# Substitutions in a minibinder against an Algoriphagus mannitol repressor

The starting design was a 72-residue minibinder that laid two helices and their connecting loop against a mannitol repressor from Algoriphagus.

Target sequence, possibly a single domain of the protein: MGDKVDPLLELAVWGNLDRFSDYSLILLNGHVFLEKIIEIALKRMGDPDPEKLSFYSKVIRLKHLLGQSPHSDSIIYSLTELNRLRNKLAHEFKYDAKNGEFHSWSEHIHLNFEGEKYTKFTQRTKIVHAFSFLAINILEASNQE

Starting binder: PSPAERREALRNLDQIADAVLATEREFGRRAEEAAGDPELVNDEDSPDNVLQRRILRSLFPQLQANLAILAQ

Structure prediction before any mutation:
Amino acid sequence: MGDKVDPLLELAVWGNLDRFSDYSLILLNGHVFLEKIIEIALKRMGDPDPEKLSFYSKVIRLKHLLGQSPHSDSIIYSLTELNRLRNKLAHEFKYDAKNGEFHSWSEHIHLNFEGEKYTKFTQRTKIVHAFSFLAINILEASNQE
Amino acid sequence: PSPAERREALRNLDQIADAVLATEREFGRRAEEAAGDPELVNDEDSPDNVLQRRILRSLFPQLQANLAILAQ
Repeated sequence: MGDKVDPLLELAVWGNLDRFSDYSLILLNGHVFLEKIIEIALKRMGDPDPEKLSFYSKVIRLKHLLGQSPHSDSIIYSLTELNRLRNKLAHEFKYDAKNGEFHSWSEHIHLNFEGEKYTKFTQRTKIVHAFSFLAINILEASNQE
Repeated sequence: PSPAERREALRNLDQIADAVLATEREFGRRAEEAAGDPELVNDEDSPDNVLQRRILRSLFPQLQANLAILAQ
């Protein structure tokens, strides 16, 4: 039997993001989804009201609480990079999310988290699954004590 | 929801999870068999990618329906 996966979480993330052909919409909506995942993790780890924090502040708080947990550096790097890409999309008039940095972000996640769990379809689908991998790893890290 | 409805929804979610895993394993196996052709793996419109997306798209509304039952 292969590695365990939370296939319901994967289907939920994929189903909500795969409907977008526009990479900018994947980036914006995936960022919102991961912000909710970070909020869940922070609440598990004792933060009473993480919803009032910006994404950036949530990531900094998560970094502090995760400490030296497995994958913590890769989680924080991936979240920080995602936030940077989303901010570029929001503030740069001609930012194109389709290629380059967003693909590199997804490749980093596929290389650094356990489980190339199954097949990689396309560059777009790799990006969609990277959100699932990151979400799963954030939630797993929040349960480590 | 009633206790019976809750148990049914949870059983359905388990079956959906199994179907997602089985689908991903099958298409992972197919991708490994095609490993000498990275264009097949990267082609969003390849027959395998189209078929896998169709199967997962059929499972997603079932996930939503059973989650809605649990949220009642």

All structures and outcomes here were computed by a structure prediction model rather than measured, so real binding may differ.

On the binder's first helix, Leu13, Ile16, Ala17, Val20 and Leu21 covered a nonpolar patch made of target Pro7, Leu8 and Leu11. The second helix lay along the target from Leu8 to Asp18, and the loop reached target Thr122 and Arg124. Below, residues belong to the binder unless marked as the target's.

1. The first design combined p.Glu44Asp, p.Arg57Leu and p.Phe60Leu. Loop residue Glu44 had touched target Thr122 and formed a salt bridge with target Arg124. On helix 2, Arg57 had met target Trp14 and Asp18, and Phe60 had covered target Leu11 and Gly15. The set was predicted to be very damaging, and no reliable pose emerged. Losing the Arg57 charge or the aromatic ring could have been responsible.

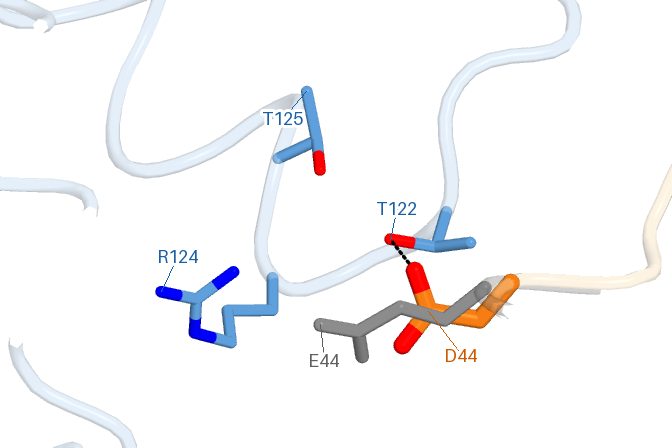
Binder p.Glu44Asp near target Thr122, Arg124 and Thr125, with the old side chain gray, the new one orange and target residues blue. The close-ups each come from a single predicted structure, whose polar contacts are dashed; the text goes by what most predictions agree on, which may be fewer bonds.

2. Next came p.Arg53Gln, p.Arg57Thr and p.Leu59Ala on helix 2. Both arginines had rested on target Trp14, while Leu59 had only grazed target Leu11. The modelled interaction became much weaker, leaving the binder's placement uncertain. Shorter, neutral side chains probably covered the tryptophan less well, and threonine could not keep the salt bridge to target Asp18.

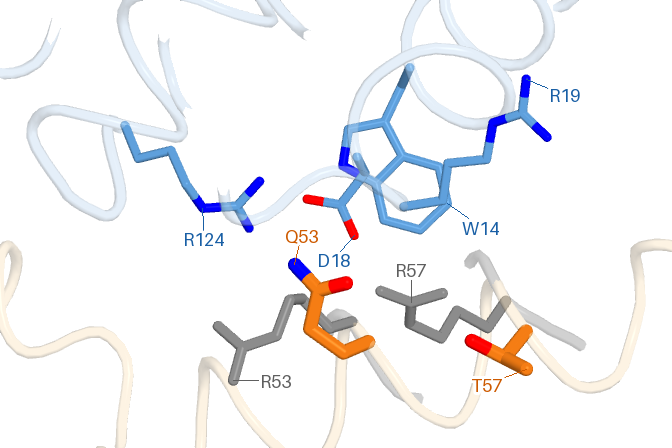
Binder p.Arg53Gln and p.Arg57Thr, overlaid on the earlier pose, with target Trp14, Asp18 and Arg124.

3. This design carried p.Leu21Phe, p.Glu24Ile and p.Glu44Thr. Leu21 had touched target Pro7, Glu24 had sat against target Tyr118 near the like-charged target Glu10, and Glu44 had paired with target Arg124. By the model, binding was far less likely. No dependable pose remained, so any relief of charge repulsion was apparently outweighed.

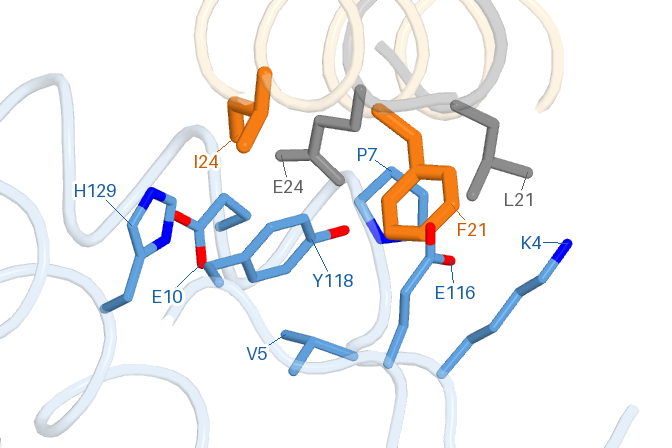
Binder p.Glu24Ile and p.Leu21Phe with target Pro7, Glu10 and Tyr118.

4. The substitutions were p.Arg25Asn, p.Asn42Asp and p.Phe60His. Arg25 had leaned on target Tyr118, Asn42 had skimmed target Phe121 to Gln123, and Phe60 had lain over target Leu11 and Gly15. The modelled interface deteriorated sharply and lost its definition. A polar histidine may have suited that nonpolar spot poorly, though it was not tested alone.

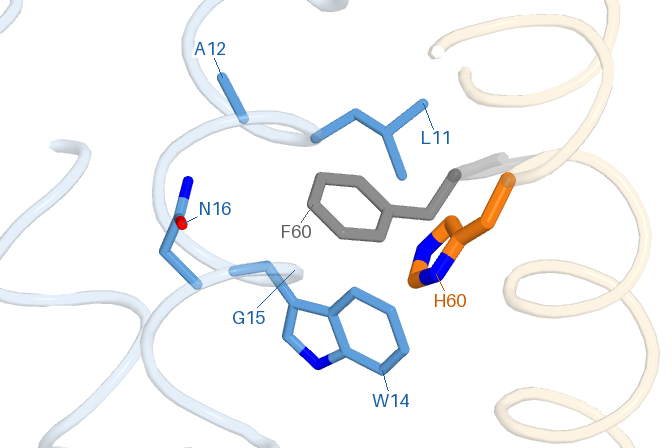
Binder p.Phe60His, overlaid on the earlier pose, with target Leu11, Ala12 and Gly15.

5. Here p.Ala17Phe joined p.Glu44Thr and p.Arg57Lys. Ala17 had fitted against target Pro7 and Leu8, and the other two had made salt bridges to target Arg124 and Asp18. The prediction was strongly damaging, with no trustworthy placement. Phenylalanine may have been too bulky, and lysine keeps arginine's charge without its flat guanidinium group.

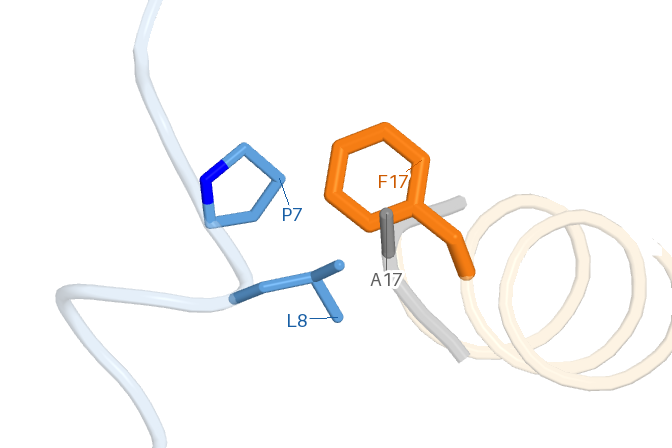
Binder p.Ala17Phe, overlaid on the earlier pose, with target Pro7 and Leu8.

6. Another design brought together p.Glu44Ala, p.Gln52Ile and p.Leu63Ile. Glu44 had paired with target Arg124, Gln52 had contacted target Phe121, and Leu63 had nestled among target Leu8, Leu11 and Ala12. The modelled interaction was far weaker and its geometry unresolved. Possible causes included the lost acid and two beta-branched residues entering a helix.

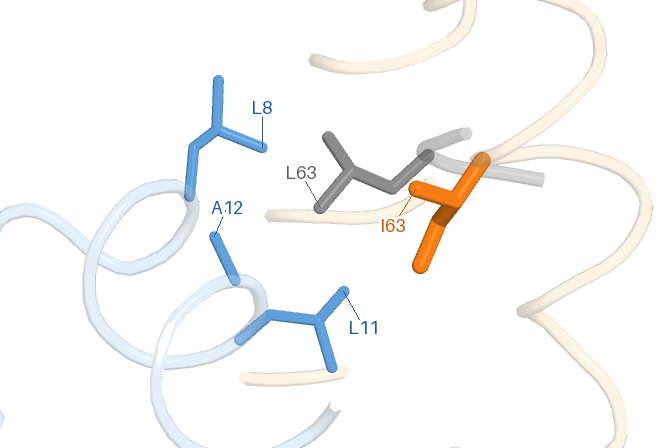
Binder p.Leu63Ile, overlaid on the earlier pose, with target Leu8, Leu11 and Ala12.

7. The loop received p.Asn42Asp and p.Glu44Asp. Asn42 had brushed target Phe121 to Gln123, and Glu44 had engaged target Thr122 and Arg124. The modelled interface improved, making this the best design so far. Asp42 only grazed target Thr122 and Asp44 held no lasting contact, so the local contacts did not explain the gain. Elsewhere, Asp14 came against target Lys4, which suggested a shift in seating.

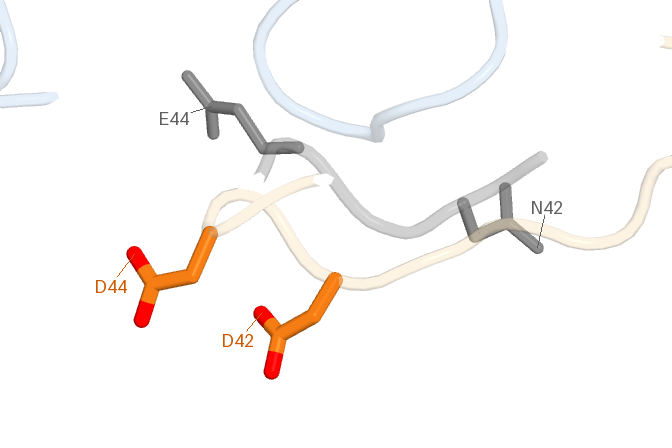
Binder p.Asn42Asp and p.Glu44Asp, with the old binder overlaid on the new pose.

8. To that design were added p.Asp45Tyr, p.Asn49Gln and p.Arg53Gln. Asp45 had touched target Thr122, and Asn49 target Phe121. Arg53 had lain on target Trp14, with a salt bridge and a backbone hydrogen bond to target Asp18. The model judged binding much less likely and could not settle on a pose. The Arg53 contacts may have been worth more than its repulsion from nearby target Arg124 cost.

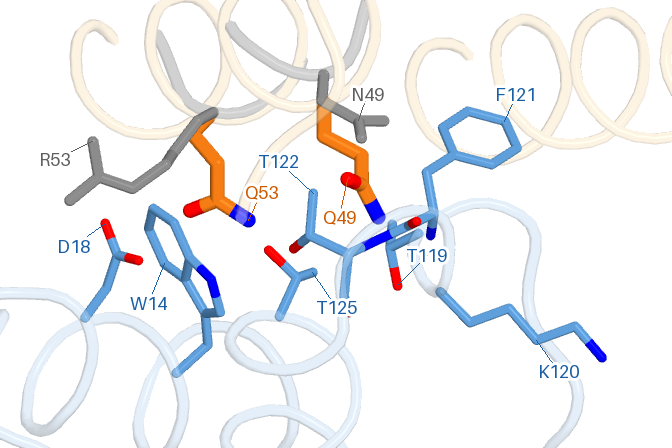
Binder p.Arg53Gln and p.Asn49Gln, overlaid on the earlier pose, with target Trp14, Asp18 and Phe121.

9. Helix 1 took p.Ile16Arg and p.Asp18Glu. Ile16 had pressed on target Leu8, and the binder's Asp18 had paired with target Lys4. The two were predicted to be highly damaging, and no clear arrangement survived. Putting a charge against the nonpolar patch was a plausible cause.

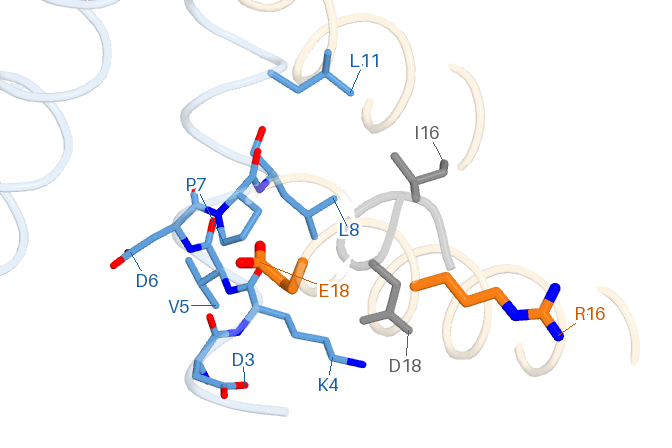
Binder p.Ile16Arg and p.Asp18Glu, overlaid on the earlier pose, with target Lys4 and Leu8.

10. On helix 2, p.Ser58Pro and p.Pro61Arg replaced residues with no consistent target contact. The modelled interaction weakened greatly, without a credible pose. Contacts offered no explanation, although moving a proline might have changed how the helix bent.

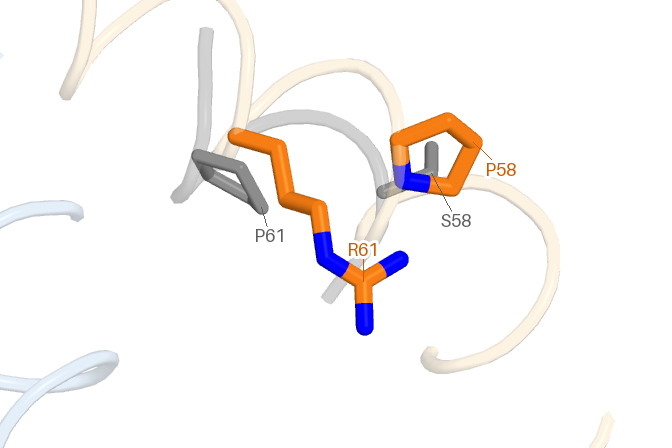
Binder p.Pro61Arg and p.Ser58Pro, overlaid on the earlier pose.

11. This design combined p.Asp14Ser, p.Phe27Thr and p.Gln52Tyr. Asp14 had made a salt bridge to target Lys4, Phe27 had lacked a steady partner on the target, and Gln52 had skimmed target Tyr118 and Phe121. The modelled interface deteriorated badly. With the placement uncertain, the cause could not be assigned.

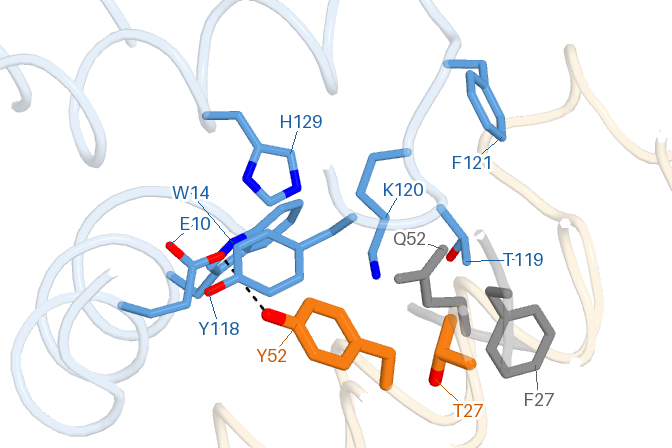
Binder p.Gln52Tyr and p.Phe27Thr with target Trp14, Tyr118 and Phe121.

12. Then came p.Phe27Tyr and p.Asp43Glu. Phe27 had made no lasting target contact, and loop residue Asp43 had lightly touched target Thr122 and Arg124. Binding became far less likely by the model, which found no firm pose. Those sparse contacts did not account for so large an effect from conservative changes.

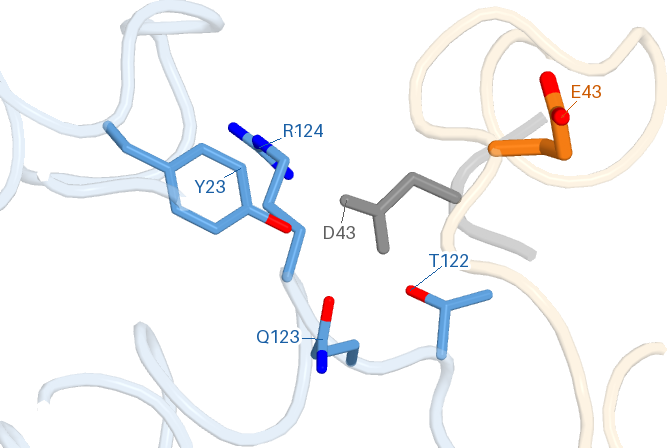
Binder p.Asp43Glu with target Thr122, Gln123 and Arg124.

13. The substitutions p.Leu21Arg, p.Gln52Arg and p.Ser58Pro were made together. Leu21 had rested on target Pro7, Gln52 had grazed target Tyr118 and Phe121, and Ser58 had held no steady target contact. The set was predicted to be advantageous and was carried forward. Arg21 still met target Pro7, Arg52 brushed target Trp14 and Thr125, and Pro58 gained no partner. Asp42 and Asp44 settled against target Thr122 and Arg124, while helix 1 lost contacts with target Lys4. Closer seating of the loop may have helped, but no single substitution could be credited.

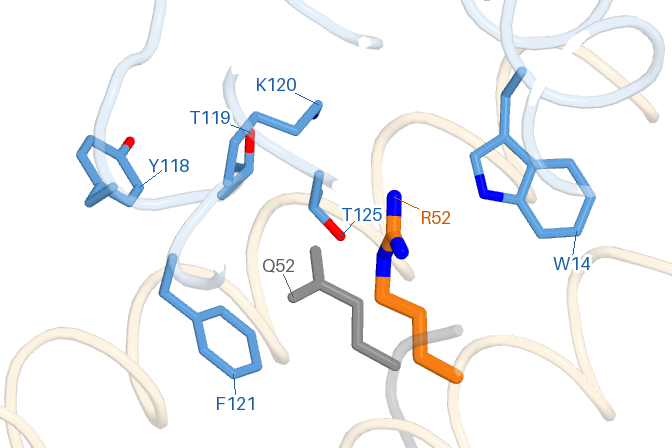
Binder p.Gln52Arg with target Trp14, Phe121 and Thr125.

14. The next design carried p.Glu32Gly, p.Leu63Tyr and the reversion p.Asp42Asn. Glu32 had lacked a stable target contact, Leu63 had covered target Leu8, Leu11 and Ala12, and Asp42 had touched target Thr122. The modelled interaction got stronger, and this became the best design so far. Gly32 grazed target Lys120, Asn42 hydrogen-bonded to that residue's backbone, and Tyr63 kept the leucine's partners. The broader ring or the new hydrogen bond could have contributed.

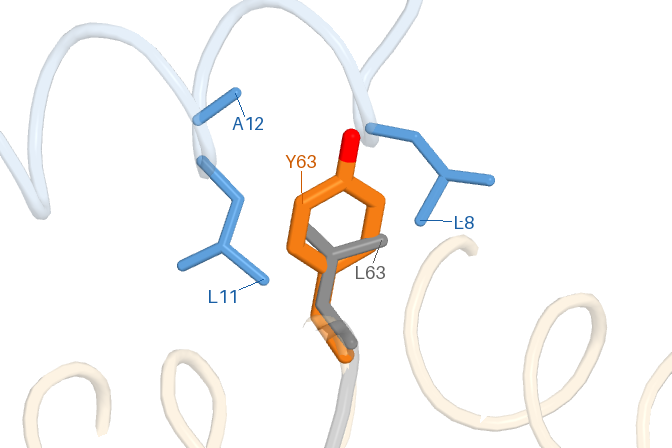
Binder p.Leu63Tyr with target Leu8, Leu11 and Ala12.

15. From there, p.Arg21Tyr and p.Arg52Met were tried. Arg21 had contacted target Pro7, and Arg52 by now lay on target Phe121 and hydrogen-bonded to target Thr125. The modelled interface deteriorated markedly. Tyr21 met target Lys4 instead, and Met52 scarcely reached target Thr125. Leu13 also left target Leu8, and Asp44 left target Thr122. Methionine's inability to replace the hydrogen bond was perhaps part of the cause.

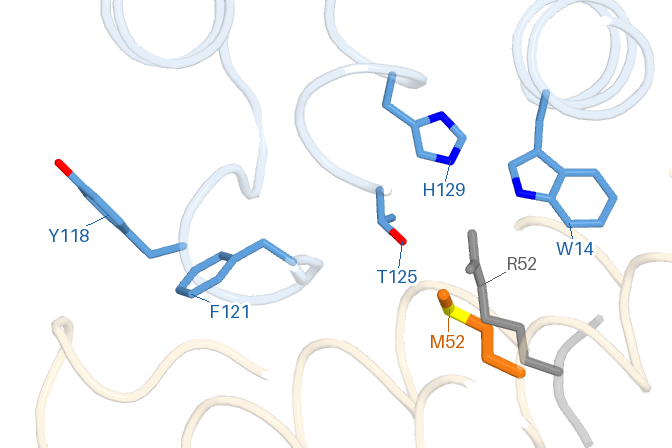
Binder p.Arg52Met with target Trp14, Phe121 and Thr125.

16. Helix 1 received p.Ala17Gly and p.Arg21Met. Both old residues had touched target Pro7, and Ala17 also target Leu8. This pair was predicted to be severely damaging, with no reliable placement. Glycine removes a methyl group and tends to loosen helices, either of which may have mattered.

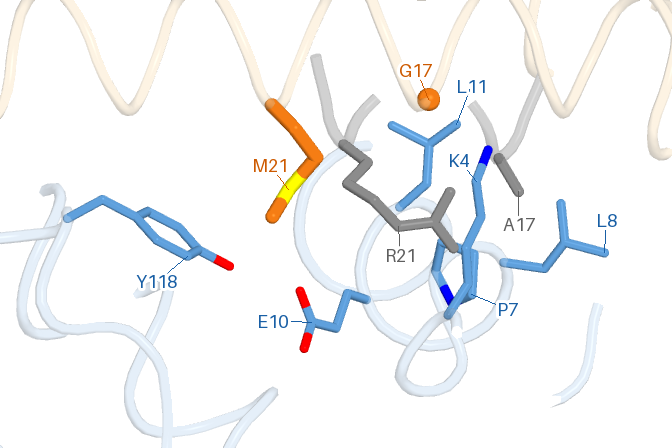
Binder p.Arg21Met and p.Ala17Gly with target Pro7 and Leu8.

17. This design paired p.Val20Tyr with p.Asn42Asp. Val20 had sat on target Pro7 and Leu11, and Asn42 had bonded to the backbone of target Lys120. The pair was predicted to be tolerated, with little net change, and was not kept. Tyr20 retained valine's partners and hydrogen-bonded to target Glu10, Tyr118 and His129. Asp42 bonded to the backbone of target Gln123, and Ala35 reached target Lys120. However, Arg21 left target Pro7 and Phe60 left target Leu11, so lost packing may have offset the new bonds.

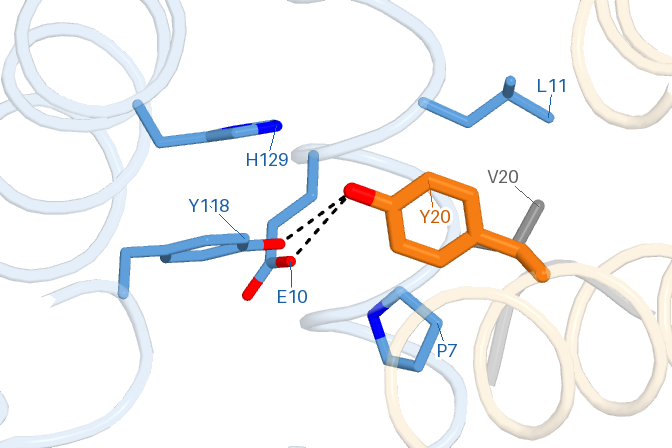
Binder p.Val20Tyr with target Pro7, Glu10, Leu11, Tyr118 and His129.

The best design overall was design 14, which by the model was far more likely to bind than the start. It carried p.Leu21Arg, p.Glu32Gly, p.Glu44Asp, p.Gln52Arg, p.Ser58Pro and p.Leu63Tyr, and its interface was predicted with confidence.

Final binder: PSPAERREALRNLDQIADAVRATEREFGRRAGEAAGDPELVNDDDSPDNVLRRRILRPLFPQYQANLAILAQ

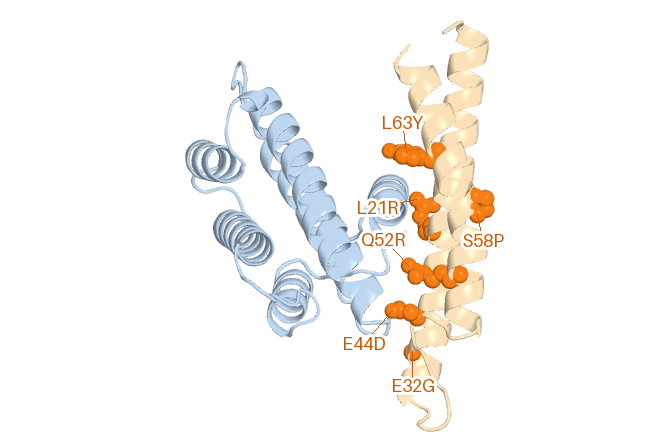
The final complex, with the target pale blue, the binder pale orange and side chains that differ from the start as orange spheres.

Because substitutions always came in groups, preferences at single positions remain inferences. The predictions favored nonpolar cover for target Pro7, Leu8, Leu11 and Ala12, supplied by Leu13, Ile16, a small Ala17, Val20, Leu59 and the rings of Phe60 and Tyr63. They also favored Arg53, Leu56 and Arg57 around target Trp14, with Arg57 pairing with target Asp18. Toward target Lys120 to Thr125, the preferred design used hydrogen-bonding residues: Asn42, Asp44 and Arg52. Position 21 reached target Pro7 as either leucine or arginine.

The predictions disfavored designs that replaced Arg53, Arg57 or Phe60, put a charge at position 16, or changed the size of Ala17. Extra hydrogen bonds brought no predicted gain when existing packing was lost along with them.